# A nanobody against the strand and helix of a DUF3081 protein

An exposed β-strand offers backbone hydrogen bonds, but water satisfies those too, so a binder must also bury nonpolar surface while accommodating nearby charges. This was the problem posed by the DUF3081 domain-containing protein of *Shewanella colwelliana*, where the site combined a strand, an adjoining helix and the N-terminal loop. Every structure and binding outcome here was computed, and nothing was tested by experiment.

Target sequence: METQIKFTKALLAYSRVTHCGEKTARGYQFNDVEVWADFDGYTCYMQSGGVTLTLLFHGKFLLEYDSRDKLKRFIRQLDKLAH

Starting nanobody: QVQLVESGGGSVQAGGSLRLSCAASGNTFNIVVMGWFRQAPGKEREGVAALFELFGSTYYADSVKGRFTVSLDNAKNTVYLQMNSLKPEDTALYYCAAHDGGTIYGLDELRTYNYWGQGTQVTVSA

The two are predicted to dock like this:
Amino acid sequence: METQIKFTKALLAYSRVTHCGEKTARGYQFNDVEVWADFDGYTCYMQSGGVTLTLLFHGKFLLEYDSRDKLKRFIRQLDKLAH
Amino acid sequence: QVQLVESGGGSVQAGGSLRLSCAASGNTFNIVVMGWFRQAPGKEREGVAALFELFGSTYYADSVKGRFTVSLDNAKNTVYLQMNSLKPEDTALYYCAAHDGGTIYGLDELRTYNYWGQGTQVTVSA
Repeated sequence: METQIKFTKALLAYSRVTHCGEKTARGYQFNDVEVWADFDGYTCYMQSGGVTLTLLFHGKFLLEYDSRDKLKRFIRQLDKLAH
Repeated sequence: QVQLVESGGGSVQAGGSLRLSCAASGNTFNIVVMGWFRQAPGKEREGVAALFELFGSTYYADSVKGRFTVSLDNAKNTVYLQMNSLKPEDTALYYCAAHDGGTIYGLDELRTYNYWGQGTQVTVSA
């Protein structure tokens, strides 16, 4: 099954924030992107500008947003981080 | 409010091709995902192909990869499904779907989509 979201791009962006970012109360932040994981480390979260990407098992995800412009900005941030 | 109208369904022998179209009308400027689902008799509706152009992402079900292609004409707000090398197992009612806000649970997830067409029948004979 081909992923609906570029899961490897999202994981690269997540890794970039954990390596380059500063520690926060729940994870790491680099630029305006925060990442964190649940207690077991199986669910990963990425948040920026009111948009939250949740990375689940088996390449599953959910993406929460409240406007098209915020979603476009978030996607650009992911692309930049995964560069 | 968005309306979706499918066309292009029909009957074809195995190995043949069909091209489905789905035209979106109404308040379409917030649509960010469009896709195709299908439902065969006695089965659950399943995702076939979808396009999330802002993210540069496509989805294809494993059973259709390499045979089906989803594409979008932004000028006409129309999504297409090119279906090649058709098999009897592809026989189903094909639905167009669109997402214009809220939560994207996955491009193949029914609950991602806010709007649905009425469907167009595709029948593939052996």

Residues were numbered sequentially along each chain, without an antibody numbering scheme. Each mutant was compared with the parent, the best design up to that point. Mutations were always in the binder, and target residues are marked as such.

## CDR2, CDR3 and their surroundings

F55L in CDR2, together with G106R in CDR3, was predicted to be severely damaging. F55 had rested against target I5, I75 and L78, while G106 only grazed target F61. The mutant could not be placed reliably on the target, and the effects of a smaller hydrophobe and a bulky new charge could not be separated.

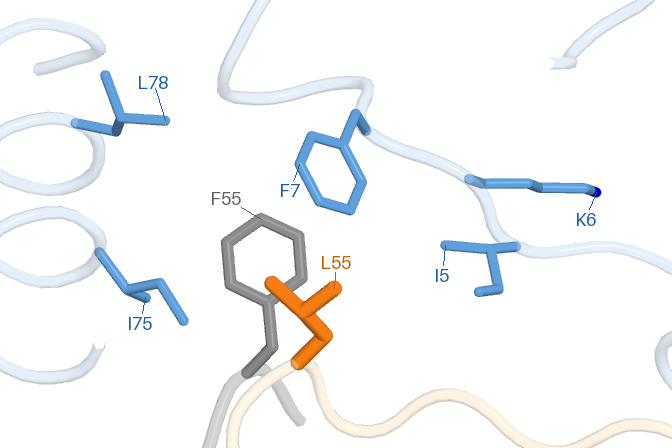
F55L near target I5, I75 and L78, with the old side chain gray, the new one orange and target residues blue. In every panel, a dashed line is a polar contact in that particular model; the description keeps to bonds found in a majority of the models.

G102N in CDR3 was predicted to be tolerated, with no clear gain. Asparagine kept the glycine's main-chain hydrogen bond with target Y65 and added a side-chain bond to the same backbone, while binder G101 also bonded to Y65. Exposed hydrogen bonds may do little more than replace those to water. The parent was retained.

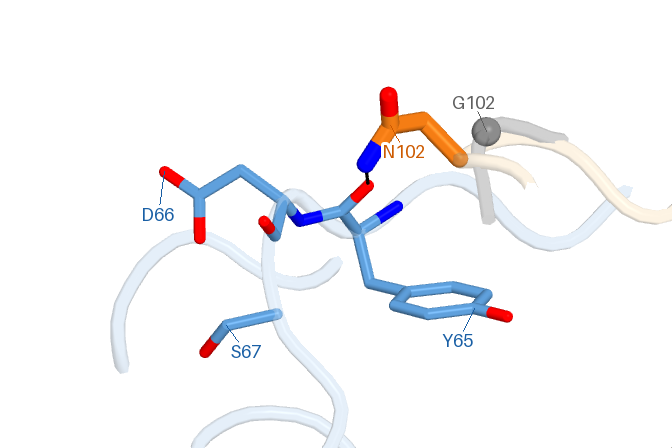
G102N beside target Y65, D66 and S67.

With S57P in CDR2, the mutant came out far behind in the prediction. Serine had made only glancing contact with target Q4, I5 and K6, yet no dependable binding mode remained. Proline restricts the backbone and removes its amide hydrogen, which may have distorted the loop.

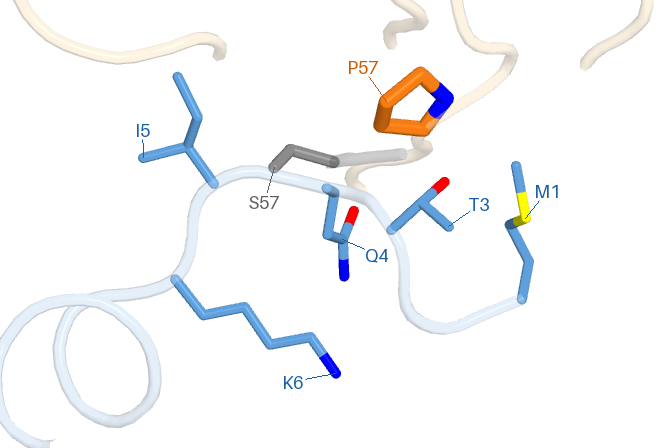
S57P beside target residues including Q4, I5 and K6.

I31L in CDR1 and L107V in CDR3 were together predicted to destabilize the complex greatly. Both lay at the margin, I31 near target R68 and L107 near target Q4 and F61. Such faint contacts did not explain why two conservative mutations left the binding mode uncertain.

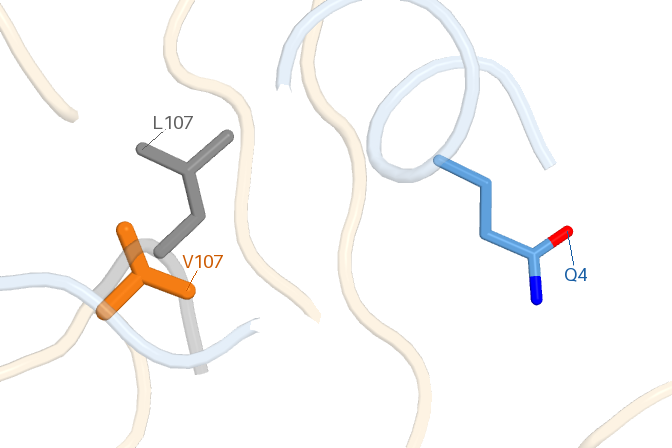
L107V near target Q4.

F52R in CDR2 was predicted to be highly damaging. The phenyl ring had covered target L63 and L71, bridging strand and helix, whereas the arginine mutant had no credible placement. A charge was probably a poor match for these leucines.

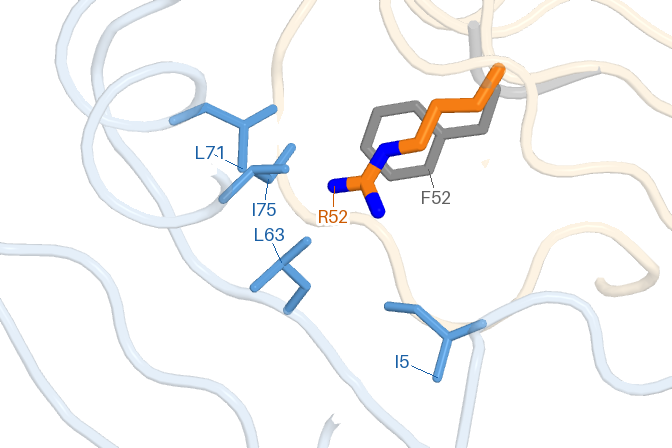
F52R laid onto the parent's pose, near target I5, L63, L71 and I75.

I104P in CDR3 also fell far behind in the prediction. Isoleucine had contacted target F61, L63 and Y65 and paired its backbone with L63. Proline cannot donate a backbone hydrogen bond and fits poorly in strands, a plausible reason that no well-defined complex emerged.

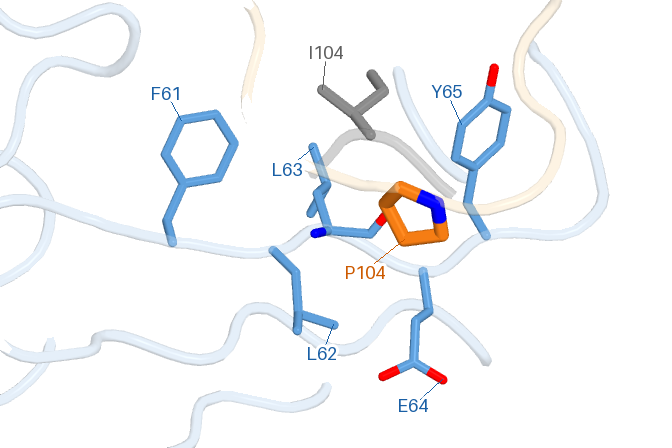
I104P laid onto the parent's pose, along target F61 to Y65.

Combining F52L with G106R was predicted to destabilize the complex severely, and the binding mode was again unresolved. Leucine offered less surface than F52 had presented to target L63 and L71. However, both mutants carrying G106R had fared badly, so the arginine beside target F61 was equally suspect. The starting design remained the parent.

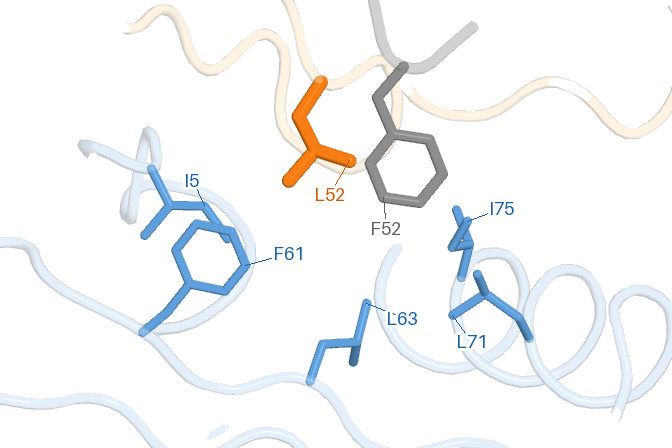
F52L near target I5, F61, L63, L71 and I75.

## The strand-to-helix turn

F29Y in CDR1, paired with H99L in CDR3, was predicted to be advantageous. F29 had only brushed target R68, but tyrosine, with its added hydroxyl, lay against target R68 and D69 and hydrogen-bonded to D69. Leucine exchanged the histidine's hydrogen bond to target Y65 for nonpolar contact and a bond from its own backbone.

Binder N30 also engaged target Y65, S67 and R68, although I104 lost touch with Y65. The gain probably reflected a closer fit around this turn, but could not be assigned to either mutation. Both were carried into the new parent.

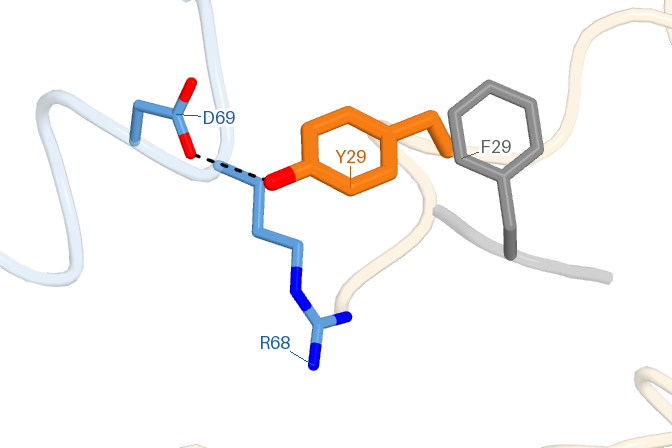
F29Y beside target R68 and D69.

G102M and Y105F, both in CDR3, came out far behind in the prediction. Methionine kept the backbone bond with target Y65 and reached target D66, while phenylalanine retained the tyrosine's contact with target L62. The binder nevertheless moved: I104 gained contact with target F61 and Y65, but Y29 lost its close fit against target R68 and D69, and N30 its bond to Y65. That loosening of CDR1 may have been the cost, whichever mutation caused it.

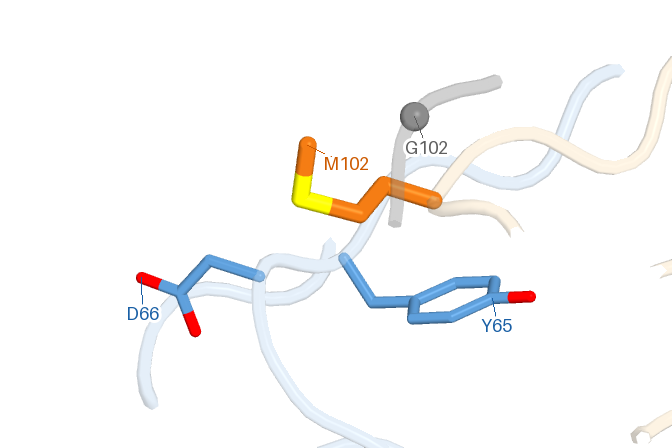
G102M beside target Y65 and D66.

F55L combined with L99Q was predicted to destabilize the complex. In this parent F55 touched target Q4, I5, L63 and I75, of which leucine kept only I75. Glutamine made no persistent contact where L99 had held target Y65. The binder settled differently, with Y29 drawing away from target D69 and N30 from target Y65 and S67. Losing nonpolar cover over Y65 was a plausible cause, though it was not isolated.

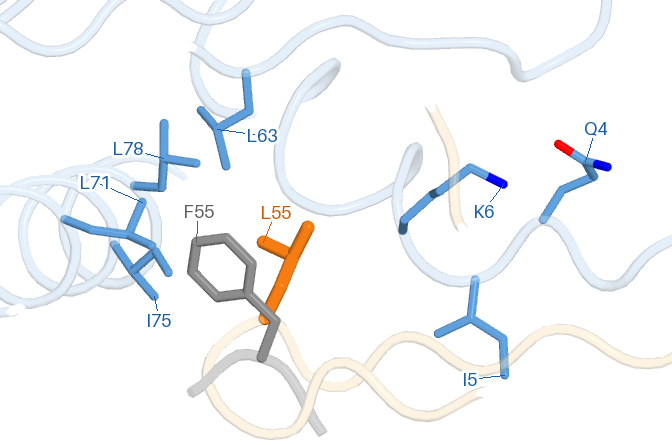
F55L among target residues including Q4, I5, L63 and I75.

L99V alone was predicted to be neutral. Valine preserved both the backbone hydrogen bond and the nonpolar contact with target Y65, which binder I104 also touched again. Either aliphatic side chain apparently sufficed, and the parent kept leucine.

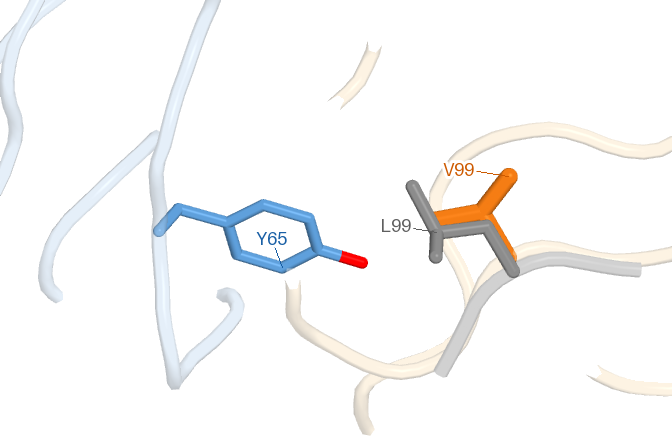
L99V beside target Y65.

## The hydrophobic patch between strand and helix

G56E in CDR2 with I104G in CDR3 was predicted to be very damaging. G56 had scarcely reached target E2, whereas glutamate contacted target K6, and binder S57 engaged target I5 and K6. G104 kept the backbone bond with target L63 but had no side chain to cover it. Lost burial and a looser loop may have outweighed the new contacts, although G56E could also have contributed.

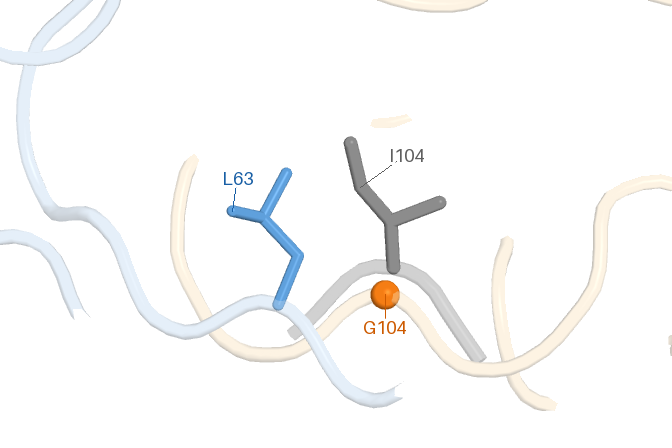
I104G beside target L63.

I31T in CDR1 together with F55L came out ahead in the prediction. I31 had been only loosely near target Y65 and R68, but T31 bonded to R68 through its backbone, and binder E53 formed a salt bridge with that arginine. L55 touched target K6 and I75, giving up the ring's contacts with Q4, I5 and L63.

Both mutations entered the parent. F55L had now appeared in better and worse mutants, so its effect seemed to depend on its partners, and the benefit could not be credited to it alone.

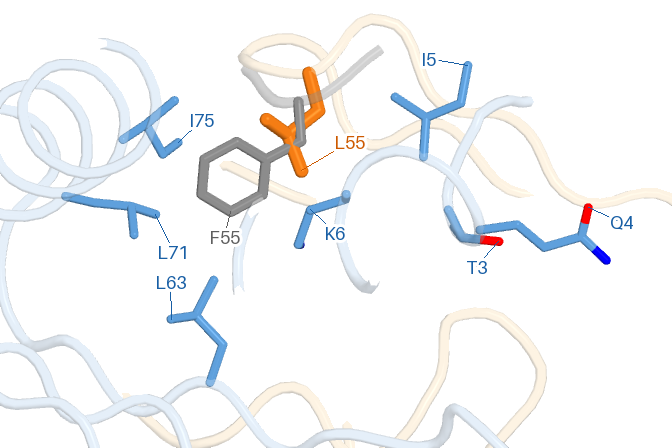
F55L among target residues including I5, K6, L63 and I75.

I104F was predicted to stabilize the complex. Phenylalanine retained the isoleucine's backbone bond and side-chain contact with target L63 and extended to target F61, which binder L55 now also touched. Fuller hydrophobic burial apparently outweighed losing the E53 salt bridge and binder L54's contact with target I75. This mutant became the parent.

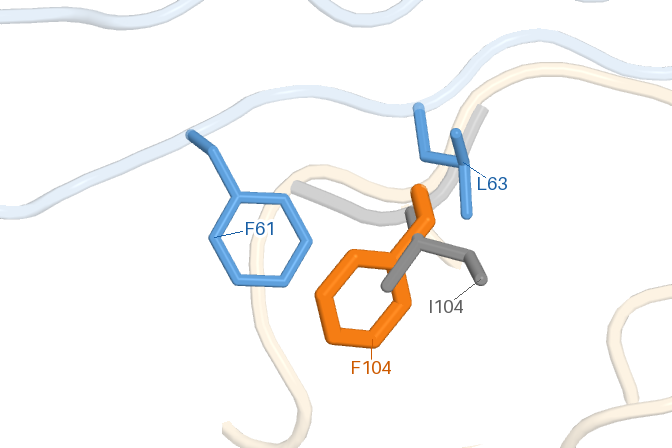
I104F against target F61 and L63.

N30D in CDR1 plus F104G was predicted to be severely damaging, and no trustworthy complex was obtained. N30 had contacted target S67 and hydrogen-bonded to target Y65 and the R68 backbone. Aspartate lacks asparagine's side-chain donor, while glycine removed the ring covering target F61 and L63. Either loss could have mattered.

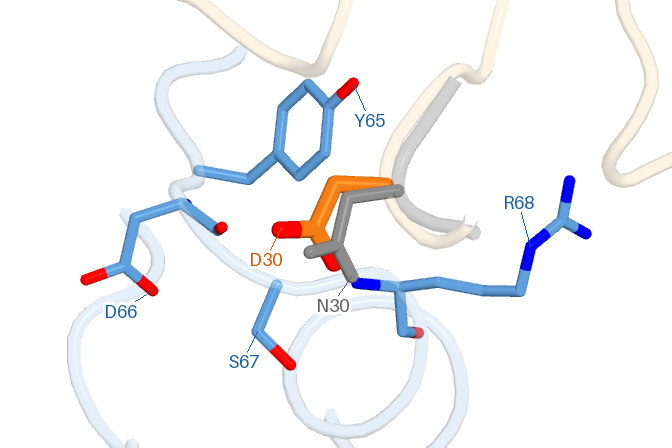
N30D laid onto the parent's pose, near target Y65, D66, S67 and R68.

F104W left the mutant far behind in the prediction. Tryptophan kept the backbone bond with target L63 and contact with target F61, but its side chain no longer rested on L63. Binder L55 also lost F61, and the return of the E53 salt bridge did not compensate. The indole was probably too large to seat as the phenyl ring had.

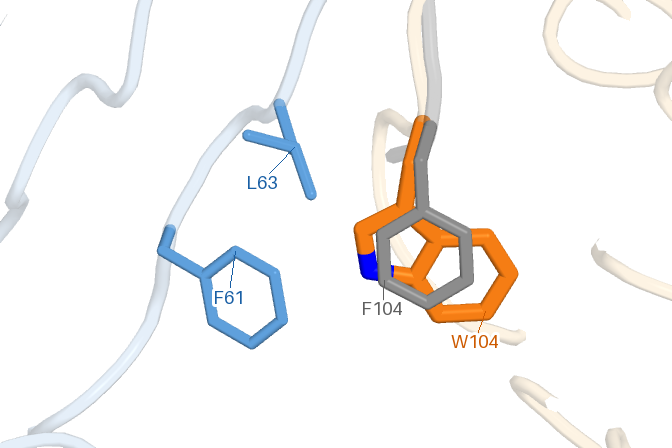
F104W beside target F61 and L63.

## The assembled interface

The best design carried F29Y, I31T, F55L, H99L and I104F. It came out far ahead of the starting nanobody in the prediction, with a confidently modelled interface.

Final nanobody: QVQLVESGGGSVQAGGSLRLSCAASGNTYNTVVMGWFRQAPGKEREGVAALFELLGSTYYADSVKGRFTVSLDNAKNTVYLQMNSLKPEDTALYYCAALDGGTFYGLDELRTYNYWGQGTQVTVSA

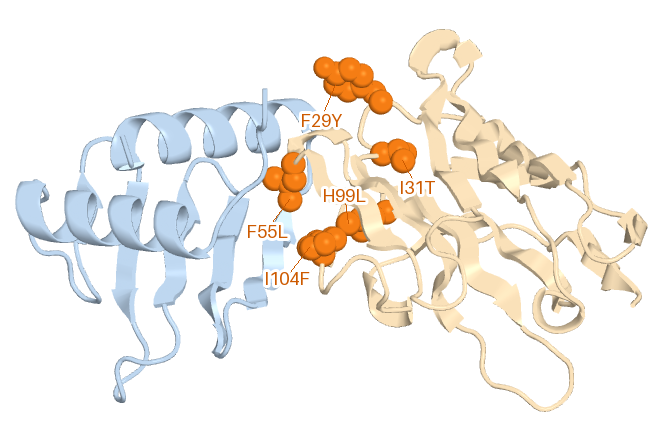
The final complex, with the target pale blue, the binder pale orange and side chains that differ from the start as orange spheres.

## What this target asks of a binder

The predictions favored CDR3 backbone pairing with target L63 and Y65, through binder positions 104 and 102, flanked by hydrophobic side chains. Phenylalanine was best at 104, covering target F61 and L63, with Y105 against target L62. Leucine or valine at 99 suited target Y65, and glycine or asparagine served at 102. In CDR2, the favored design used F52, L54 and L55 to cover the nonpolar surface of target I5, L63, L71 and I75. In CDR1, polar Y29, N30 and T31 supplied hydrogen bonds around target Y65 to D69.

The predictions argued against proline at 57 or 104, arginine at 52 and tryptophan at 104. Glycine at 104 and arginine at 106 were also disfavored, though seen only alongside other mutations. Extra polar contacts did not by themselves ensure a predicted gain, and were best sought without disturbing the hydrophobic fit.